Side-chain swaps in a minibinder against a Leucobacter YbaB/EbfC protein

An arginine on a helix of the target, a YbaB/EbfC DNA-binding family protein from Leucobacter, pairs with both an aspartate and a glutamate of the 73-residue starting binder. However plausible they seem, all structures and binding effects described here are computed, not measured.

Target sequence: MDLKFSFGGASPDHGHEARGRGDAPSGIPLPFSTVPPRSTSGVLEVRVRRSADGVTASAVTGDGVVYCDAEAPVRGEGSAALARAVRSAASRAVAALEGPLADSVTGLVLGLDGEESAVLDEFGIVADADAEQAAAVDEGLQRRIGVAAGTPIRFER

Starting binder: GPTLTFETKDEVRKAIVALDILEQVIDEQGVLTYEVFASLVENNPNAAVLRPYSFEEVKKMVRRELAEFRKAN

The predicted pose of the binder on its target:
Amino acid sequence: MDLKFSFGGASPDHGHEARGRGDAPSGIPLPFSTVPPRSTSGVLEVRVRRSADGVTASAVTGDGVVYCDAEAPVRGEGSAALARAVRSAASRAVAALEGPLADSVTGLVLGLDGEESAVLDEFGIVADADAEQAAAVDEGLQRRIGVAAGTPIRFER
Amino acid sequence: GPTLTFETKDEVRKAIVALDILEQVIDEQGVLTYEVFASLVENNPNAAVLRPYSFEEVKKMVRRELAEFRKAN
């Protein structure tokens, strides 16, 4: 696919401000905070797992904060159908991240019940299932899911 | 061949999702019609990034990407 993009010069994330429900507590003594927990981990992974009738992809920090998730059904049989679902779920999860977070993805984690190497083969990626890092995202997969080439791929036990 | 270009990485990521959906339509139905394309662009927030492009440009891109993906496998 000849998708090309250019990074805008000034404000690449659309300028959208985070907007929470803005009610300050009235009559309630501080120091209680209503600020949601935020991750301090430098790890942000896209974790792709088999679900009952499809695949779920979640963007999760190293300390367990889930920023988003997405699902895709598996349509058909075999590793090709599973790979299409993995691509669909992962791309949706990555697109749901705010721009700076999507640039900060540090890993792709596959938990596909033993089908991980077959799915990567469908993407043209040869994996070493015995290694801690089984593979890396290549340019082809980057065009399909939006995770940077070079990003480590590991298999969930 | 046609080239789709976008100004931001967020737009590219949205286009990836939209093009993935269009590829699935072709895989499942054998054809992508203008009516399906137009409905997607109108109704899916990720697909709005495709609005500047014609149906024929997008259809050619999707078919080429399907061919490149199958060749790489």
């Amino acid at each position: 696919m000849d998708l090309k993009f250019s990074f805008g010069g000034a404000s690449p994330d659309h300028g959208h401000e985070a907007r929470g429900r803005g009610d300050a507590p009235s009559g309630i003594p501080l120091p209680f905070s209503t600020v949601p927990p935020r991750s301090t981990s430098g790890v942000l992974e896209v974790r792709v797992r088999r679900s009952a009738d499809g695949v779920t992809a979640s963007a999760v920090t190293g300390d367990g904060v889930v920023y988003c998730d997405a699902e895709a059904p598996v349509r058909g049989e075999g590793s090709a159908a599973l790979a299409r679902a993995v691509r669909s779920a992962a791309s949706r999860a990555v697109a749901a991240l705010e721009g700076p977070l999507a640039d900060s993805v540090t890993g792709l984690v596959l938990g596909l019940d033993g089908e991980e190497s077959a799915v990567l083969d469908e993407f043209g990626i040869v994996a070493d299932a015995d290694a801690e890092q089984a593979a890396a995202v290549d340019e082809g997969l980057q065009r399909r899911i939006g995770v940077a080439a070079g990003t480590p791929i590991r298999f969930e036990r | 061949g046609p080239t789709l270009t976008f100004e931001t990485k967020d737009e590219v990521r949205k286009a990836i999702v939209a093009l993935d959906i269009l590829e699935q339509v072709i895989d499942e139905q054998g054809v992508l019609t203008y009516e399906v394309f137009a409905s997607l662009v109108e109704n899916n927030p990720n697909a709005a990034v495709l609005r500047p492009y014609s149906f024929e440009e997008v259809k050619k891109m999707v078919r080429r990407e399907l061919a490149e993906f199958r060749k790489a496998n």

That arginine is R87, and its partners are D20 and E23 on binder helix 1. Along the same helix, R13 pairs with target D103, I16 and V17 lie against the target's helices, and Q24 hydrogen-bonds to target S88. Binder helix 4 adds E65 and F69 near target R144. Each round applies swaps to the baseline, the best binder so far.

Carrying V12G, L19Y and E28A, the binder is predicted to bind far more weakly than the starting baseline, and has no reliable placement. Alanine cannot keep E28's salt bridge to target R75. V12 and L19 make no lasting target contact, but glycine and a bulky ring could unsettle helix 1.

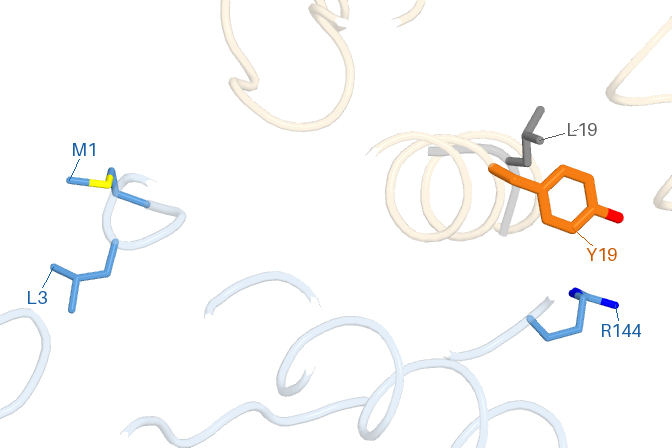
L19Y near target M1, L3 and R144, with the old side chain gray, the new one orange and target residues blue. Here and below, any dashes link polar atoms that lie close in one sampled model; only those that persist from model to model count as bonds in the text.

In round 2, D27E, E28Q and M61A may render the binder more potent, and the model makes this the new baseline. The longer E27 forms a salt bridge with target R84, which D27 only grazed. Q28 gives up the bridge to target R75, and binder N73 loses its hydrogen bond to target G124. Position 61 stays out of contact. The new bridge plausibly outweighs the losses, though no swap is tested alone.

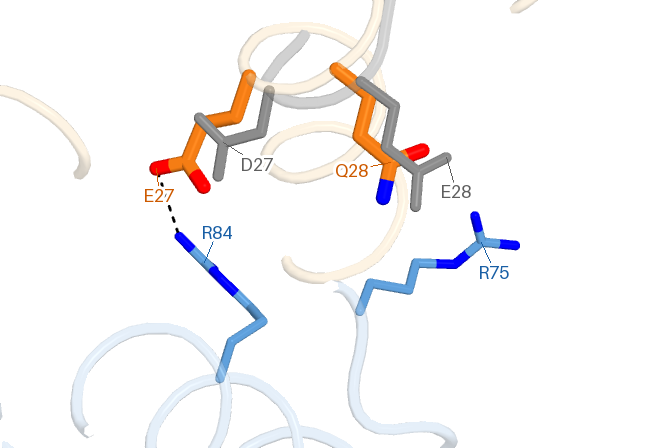
E28Q and D27E with target R75 and R84.

Per the model, K9L, I16T and E27F probably impair recognition severely, leaving no credible complex. Threonine is smaller and more polar than I16, which rests against target R143 and R144, and phenylalanine cannot form E27's bridge to target R84. Either could matter more than K9, which only skims the target.

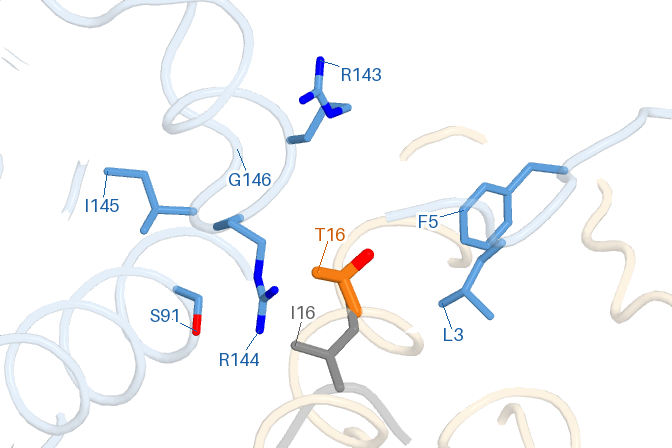
I16T with target S91, R143, R144 and I145.

The predicted outcome of L4I, Q24E and Q28E is a loss of binding. Binder E24 and E28 both form salt bridges with target R75, but position 24 loses its hydrogen bond to target S88, and I4 only brushes target L3, against which leucine nestled. Added salt bridges evidently need not help, perhaps because neighboring carboxylates repel each other.

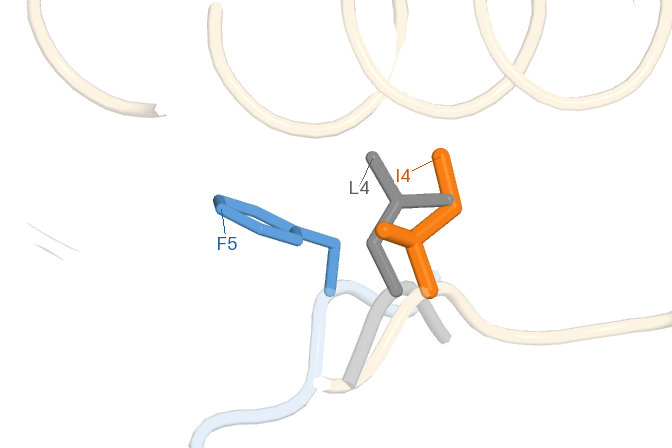
L4I near target F5, with the old binder laid onto the new pose.

With F6M, E23D and E27R, modelled binding falls far below the baseline and the docking becomes uncertain. Aspartate keeps E23's charge but may be too short to reach target R87 and R144. Arginine at 27 puts a positive charge where glutamate paired with target R84. Binder F6 has only marginal contact to lose.

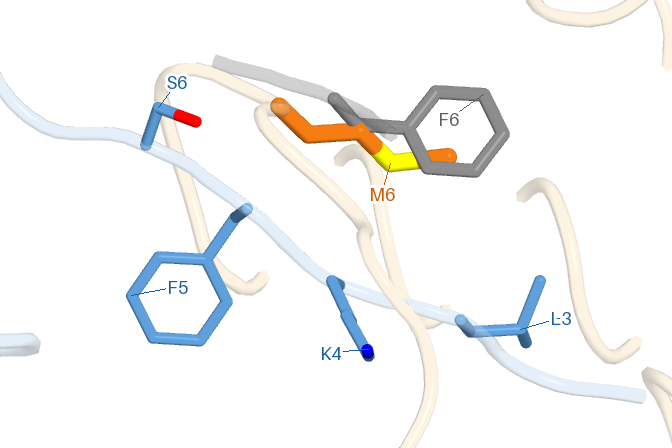
F6M, overlaid on the earlier pose, beside target L3, K4, F5 and S6.

K14V, R64Q and E68D may render the binder much less potent, as the model finds no dependable binding mode. Glutamine removes R64's salt bridge to target D2, while position 68, close to that same aspartate, stays negative. Binder K14 scarcely meets target A95, but valine suits a helix less well.

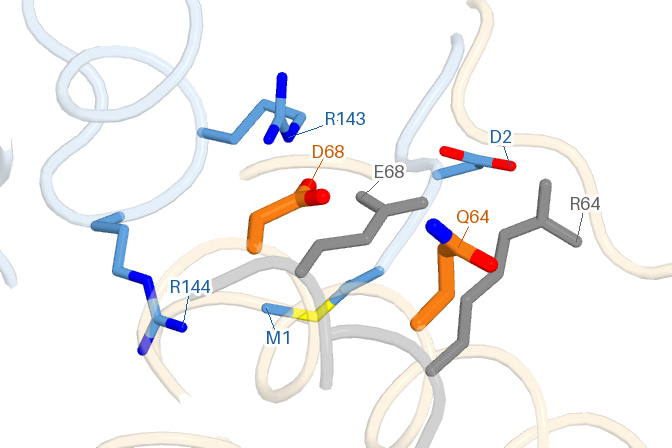
E68D and R64Q, overlaid on the earlier pose, near target D2, R143 and R144.

According to the model, R13T, D20Q and R64N probably weaken recognition greatly, and no trustworthy pose emerges. Binder R13 lies along target V94, A95 and A102 and pairs with D103, a reach and charge that threonine lacks. The other swaps neutralize the partners of target R87 and D2, so the blame cannot be divided.

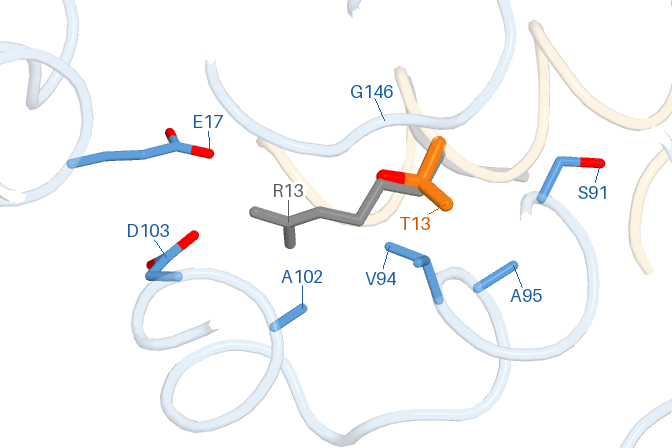
R13T, overlaid on the earlier pose, among target V94, A95, A102 and D103.

For K9R, R13L and D20P, the computed outcome is a large loss of binding, with the complex unresolved. Leucine could cover some of the target's nonpolar patch but cannot pair with its D103, and arginine at 9 does not rescue the design. Proline removes D20's carboxylate and probably distorts helix 1.

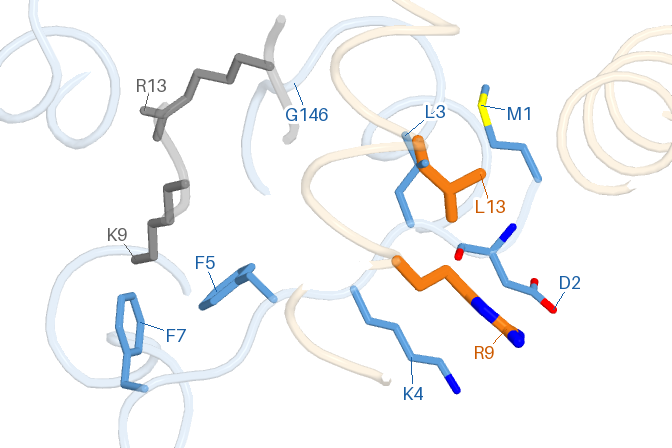
R13L and K9R, overlaid on the earlier pose, with target L3, F5, F7 and G146.

Bearing V17H, D20Q and E68H, the binder is predicted to be strongly impaired and cannot be placed with confidence. Histidine may be too bulky where V17 fits against target S91 and R92. Glutamine at 20 can still hydrogen-bond but offers target R87 no charge. Any relief of the repulsion between binder E68 and target D2 is not enough.

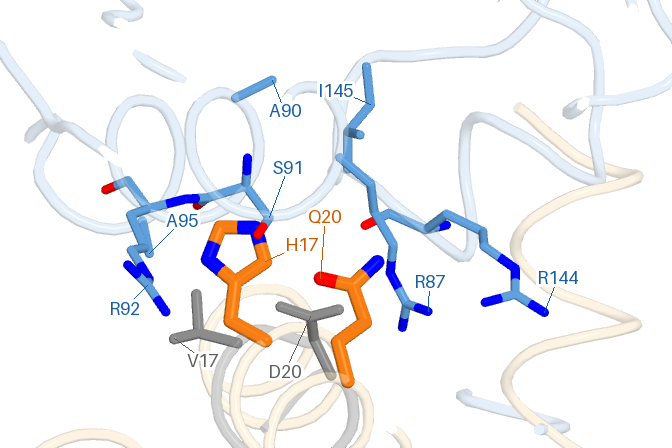
V17H and D20Q, overlaid on the earlier pose, with target R87, S91 and R92.

F6N, Q24T and L66A may leave the binder far less potent in the model, which settles on no convincing arrangement. Threonine is probably too short to keep Q24's hydrogen bond to target S88. Binder F6 and L66 have little or no target contact, so losing their hydrophobic bulk may instead harm the fold.

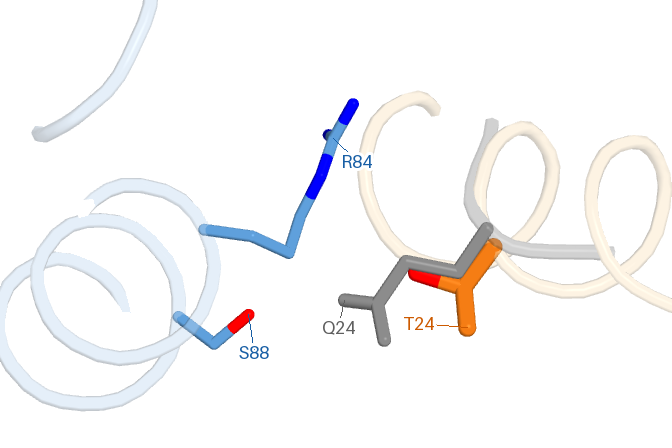
Q24T, overlaid on the earlier pose, with target R84 and S88.

Per the model, N46E, Y53F and K60E probably enhance recognition, and all are carried forward. On binder helix 3, N46 only grazes target A95, whereas the longer, charged E46 lies against target R92 and forms a salt bridge with it. Binder D20 also gains a bridge to R92, and K9 one to target D103. Positions 53 and 60 stay out of contact, making E46 the likeliest contributor, though this is an inference.

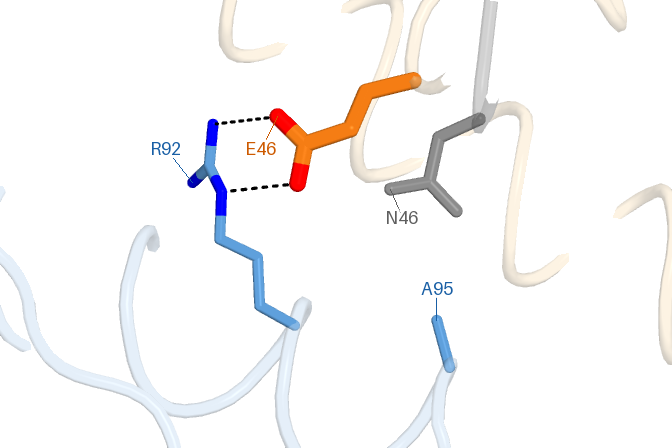
N46E with target R92 and A95.

The expected outcome of T3L, E7P and N73K is a gain in binding, and the variant becomes the baseline. The binder's terminal N73 only skims target F123 and G124, whereas K73 rests on target E122 and pairs with its charge. Binder L3 and P7 make no lasting contact. The pose also shifts, breaking K9's bridge to target D103 and V12's contact with target F5, so the lysine may not be the whole explanation.

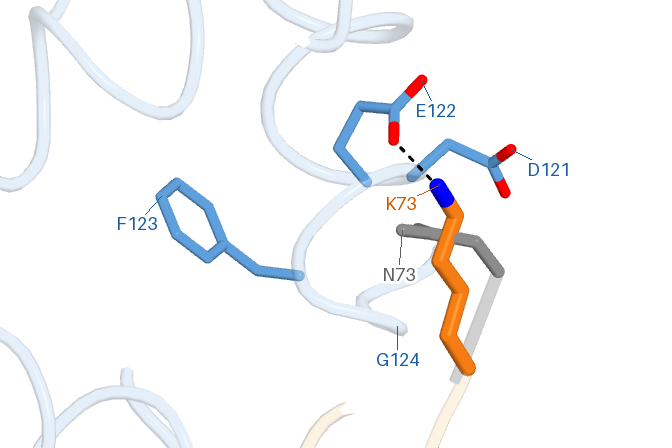
N73K with target D121, E122, F123 and G124.

Carrying D10Q, E60F and R64M, the binder is greatly impaired in predicted binding, although it still docks. Binder D10 hydrogen-bonds to the backbone of target G99, while Q10 only brushes that loop. Positions 60 and 64 lack steady contact before and after, and binder E65 gains a backbone hydrogen bond to target R144. A short carboxylate may suit the loop better, but the contacts do not fully explain so large a drop.

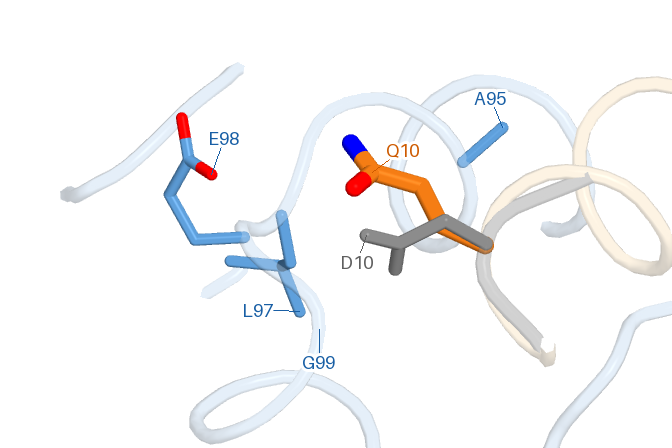
D10Q beside target A95, L97, E98 and G99.

K9V, R13I and V17R may make the binder much less potent, with no well-defined complex predicted. Isoleucine, like threonine and leucine before it, cannot supply R13's bridge to target D103. Arginine at 17 brings bulk and positive charge to a spot against target R92, and binder K9 has little contact to give up.

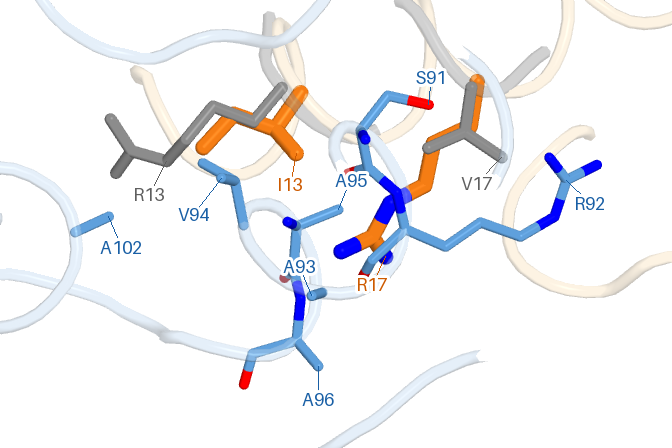
R13I and V17R, overlaid on the earlier pose, with target S91, R92, A95 and A102.

In the model, V12L, D20R and E65K probably damage recognition badly, and the binder's position is left in doubt. D20 now bridges target R87 and R92, and E65 bridges target R143, so both charge reversals would turn attraction into repulsion. Binder V12 has no stable contact in this baseline.

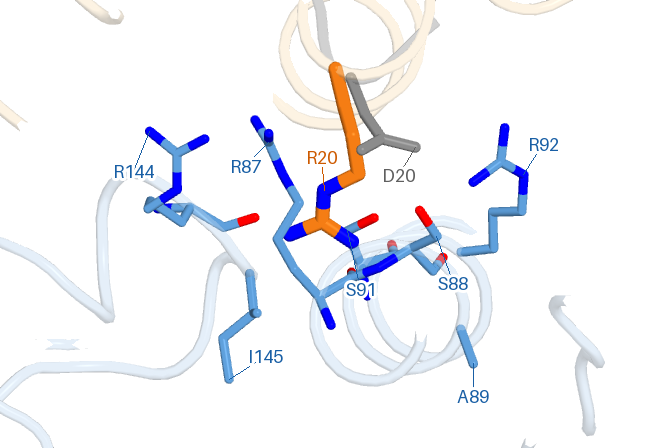
D20R, overlaid on the earlier pose, among target R87, S88 and R92.

The computed outcome of L3I, D20L and R63K is a steep loss of binding, without a reliable pose. The swaps at 3 and 63 are conservative and make no change to any steady contact, which points toward position 20. Leucine resembles aspartate in shape but can neither pair with target R87 and R92 nor hydrogen-bond to S88.

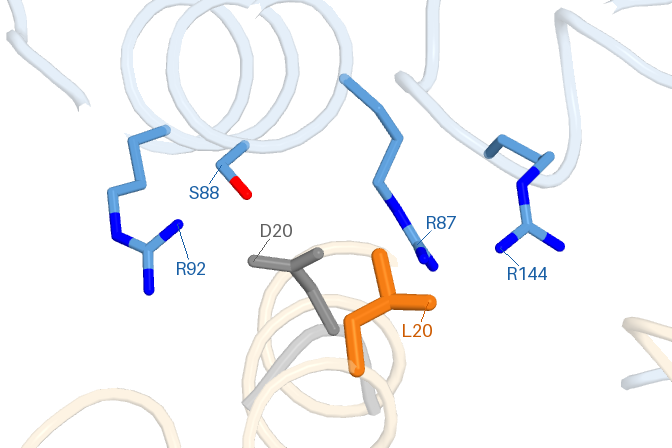
D20L, overlaid on the earlier pose, with target R87, S88, R92 and R144.

With F6W, D20P and A72G, the binder is expected to bind far more weakly, and no credible docking results. Binder F6 and A72 have little or no target contact, though glycine may fray helix 4. Proline again removes D20's charge and a backbone hydrogen-bond donor within helix 1, probably the larger cost.

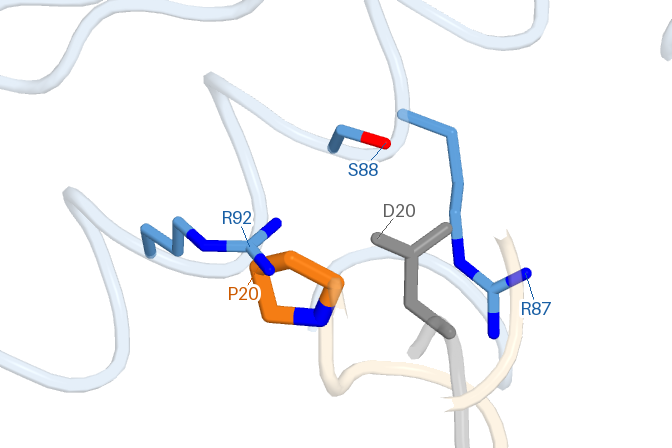
D20P, overlaid on the earlier pose, with target R87, S88 and R92.

The best design overall comes from round 12 and carries T3L, E7P, D27E, E28Q, N46E, Y53F, K60E, M61A and N73K. It is predicted to bind far better than the start, through a confidently modelled interface.

Final binder: GPLLTFPTKDEVRKAIVALDILEQVIEQQGVLTYEVFASLVENNPEAAVLRPFSFEEVKEAVRRELAEFRKAK

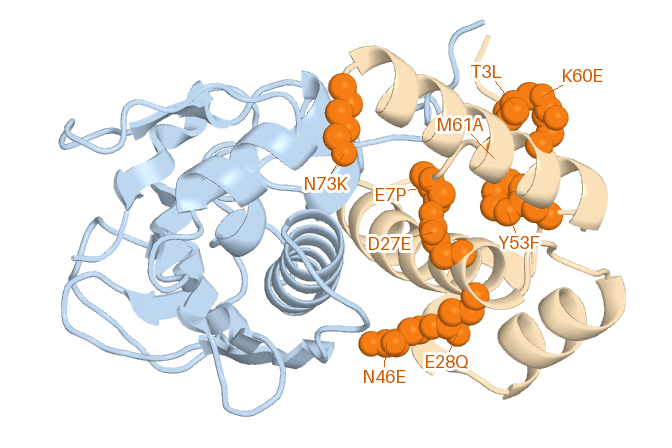
The final complex, with the target pale blue, the binder pale orange and side chains that differ from the start as orange spheres.

The predictions favor a binder that meets this target's arginines with well-placed carboxylates: D20 for target R87 and R92, E23 for R87 and R144, E46 for R92, and E65 for R143. Glutamate at 27 accompanies a predicted gain, though its bridge to target R84 is not among the final design's main contacts. Positive side chains suit the target's acidic spots, with binder R13 at D103 and K73 at E122. Binder I16 and V17 provide compact nonpolar contact, F69 rests against target F123 and R144, and D10 and Q24 hydrogen-bond to target G99 and S88.

The predictions disfavor replacing D20 or R13, setting positive charge against the target's arginines, putting proline or glycine into the binding helices, and trading the S88 hydrogen bond for more acid near target R75. Because every round combines swaps, these preferences are inferred, and they are firmest at binder positions 20 and 13, where every variant tried fares far worse in the model.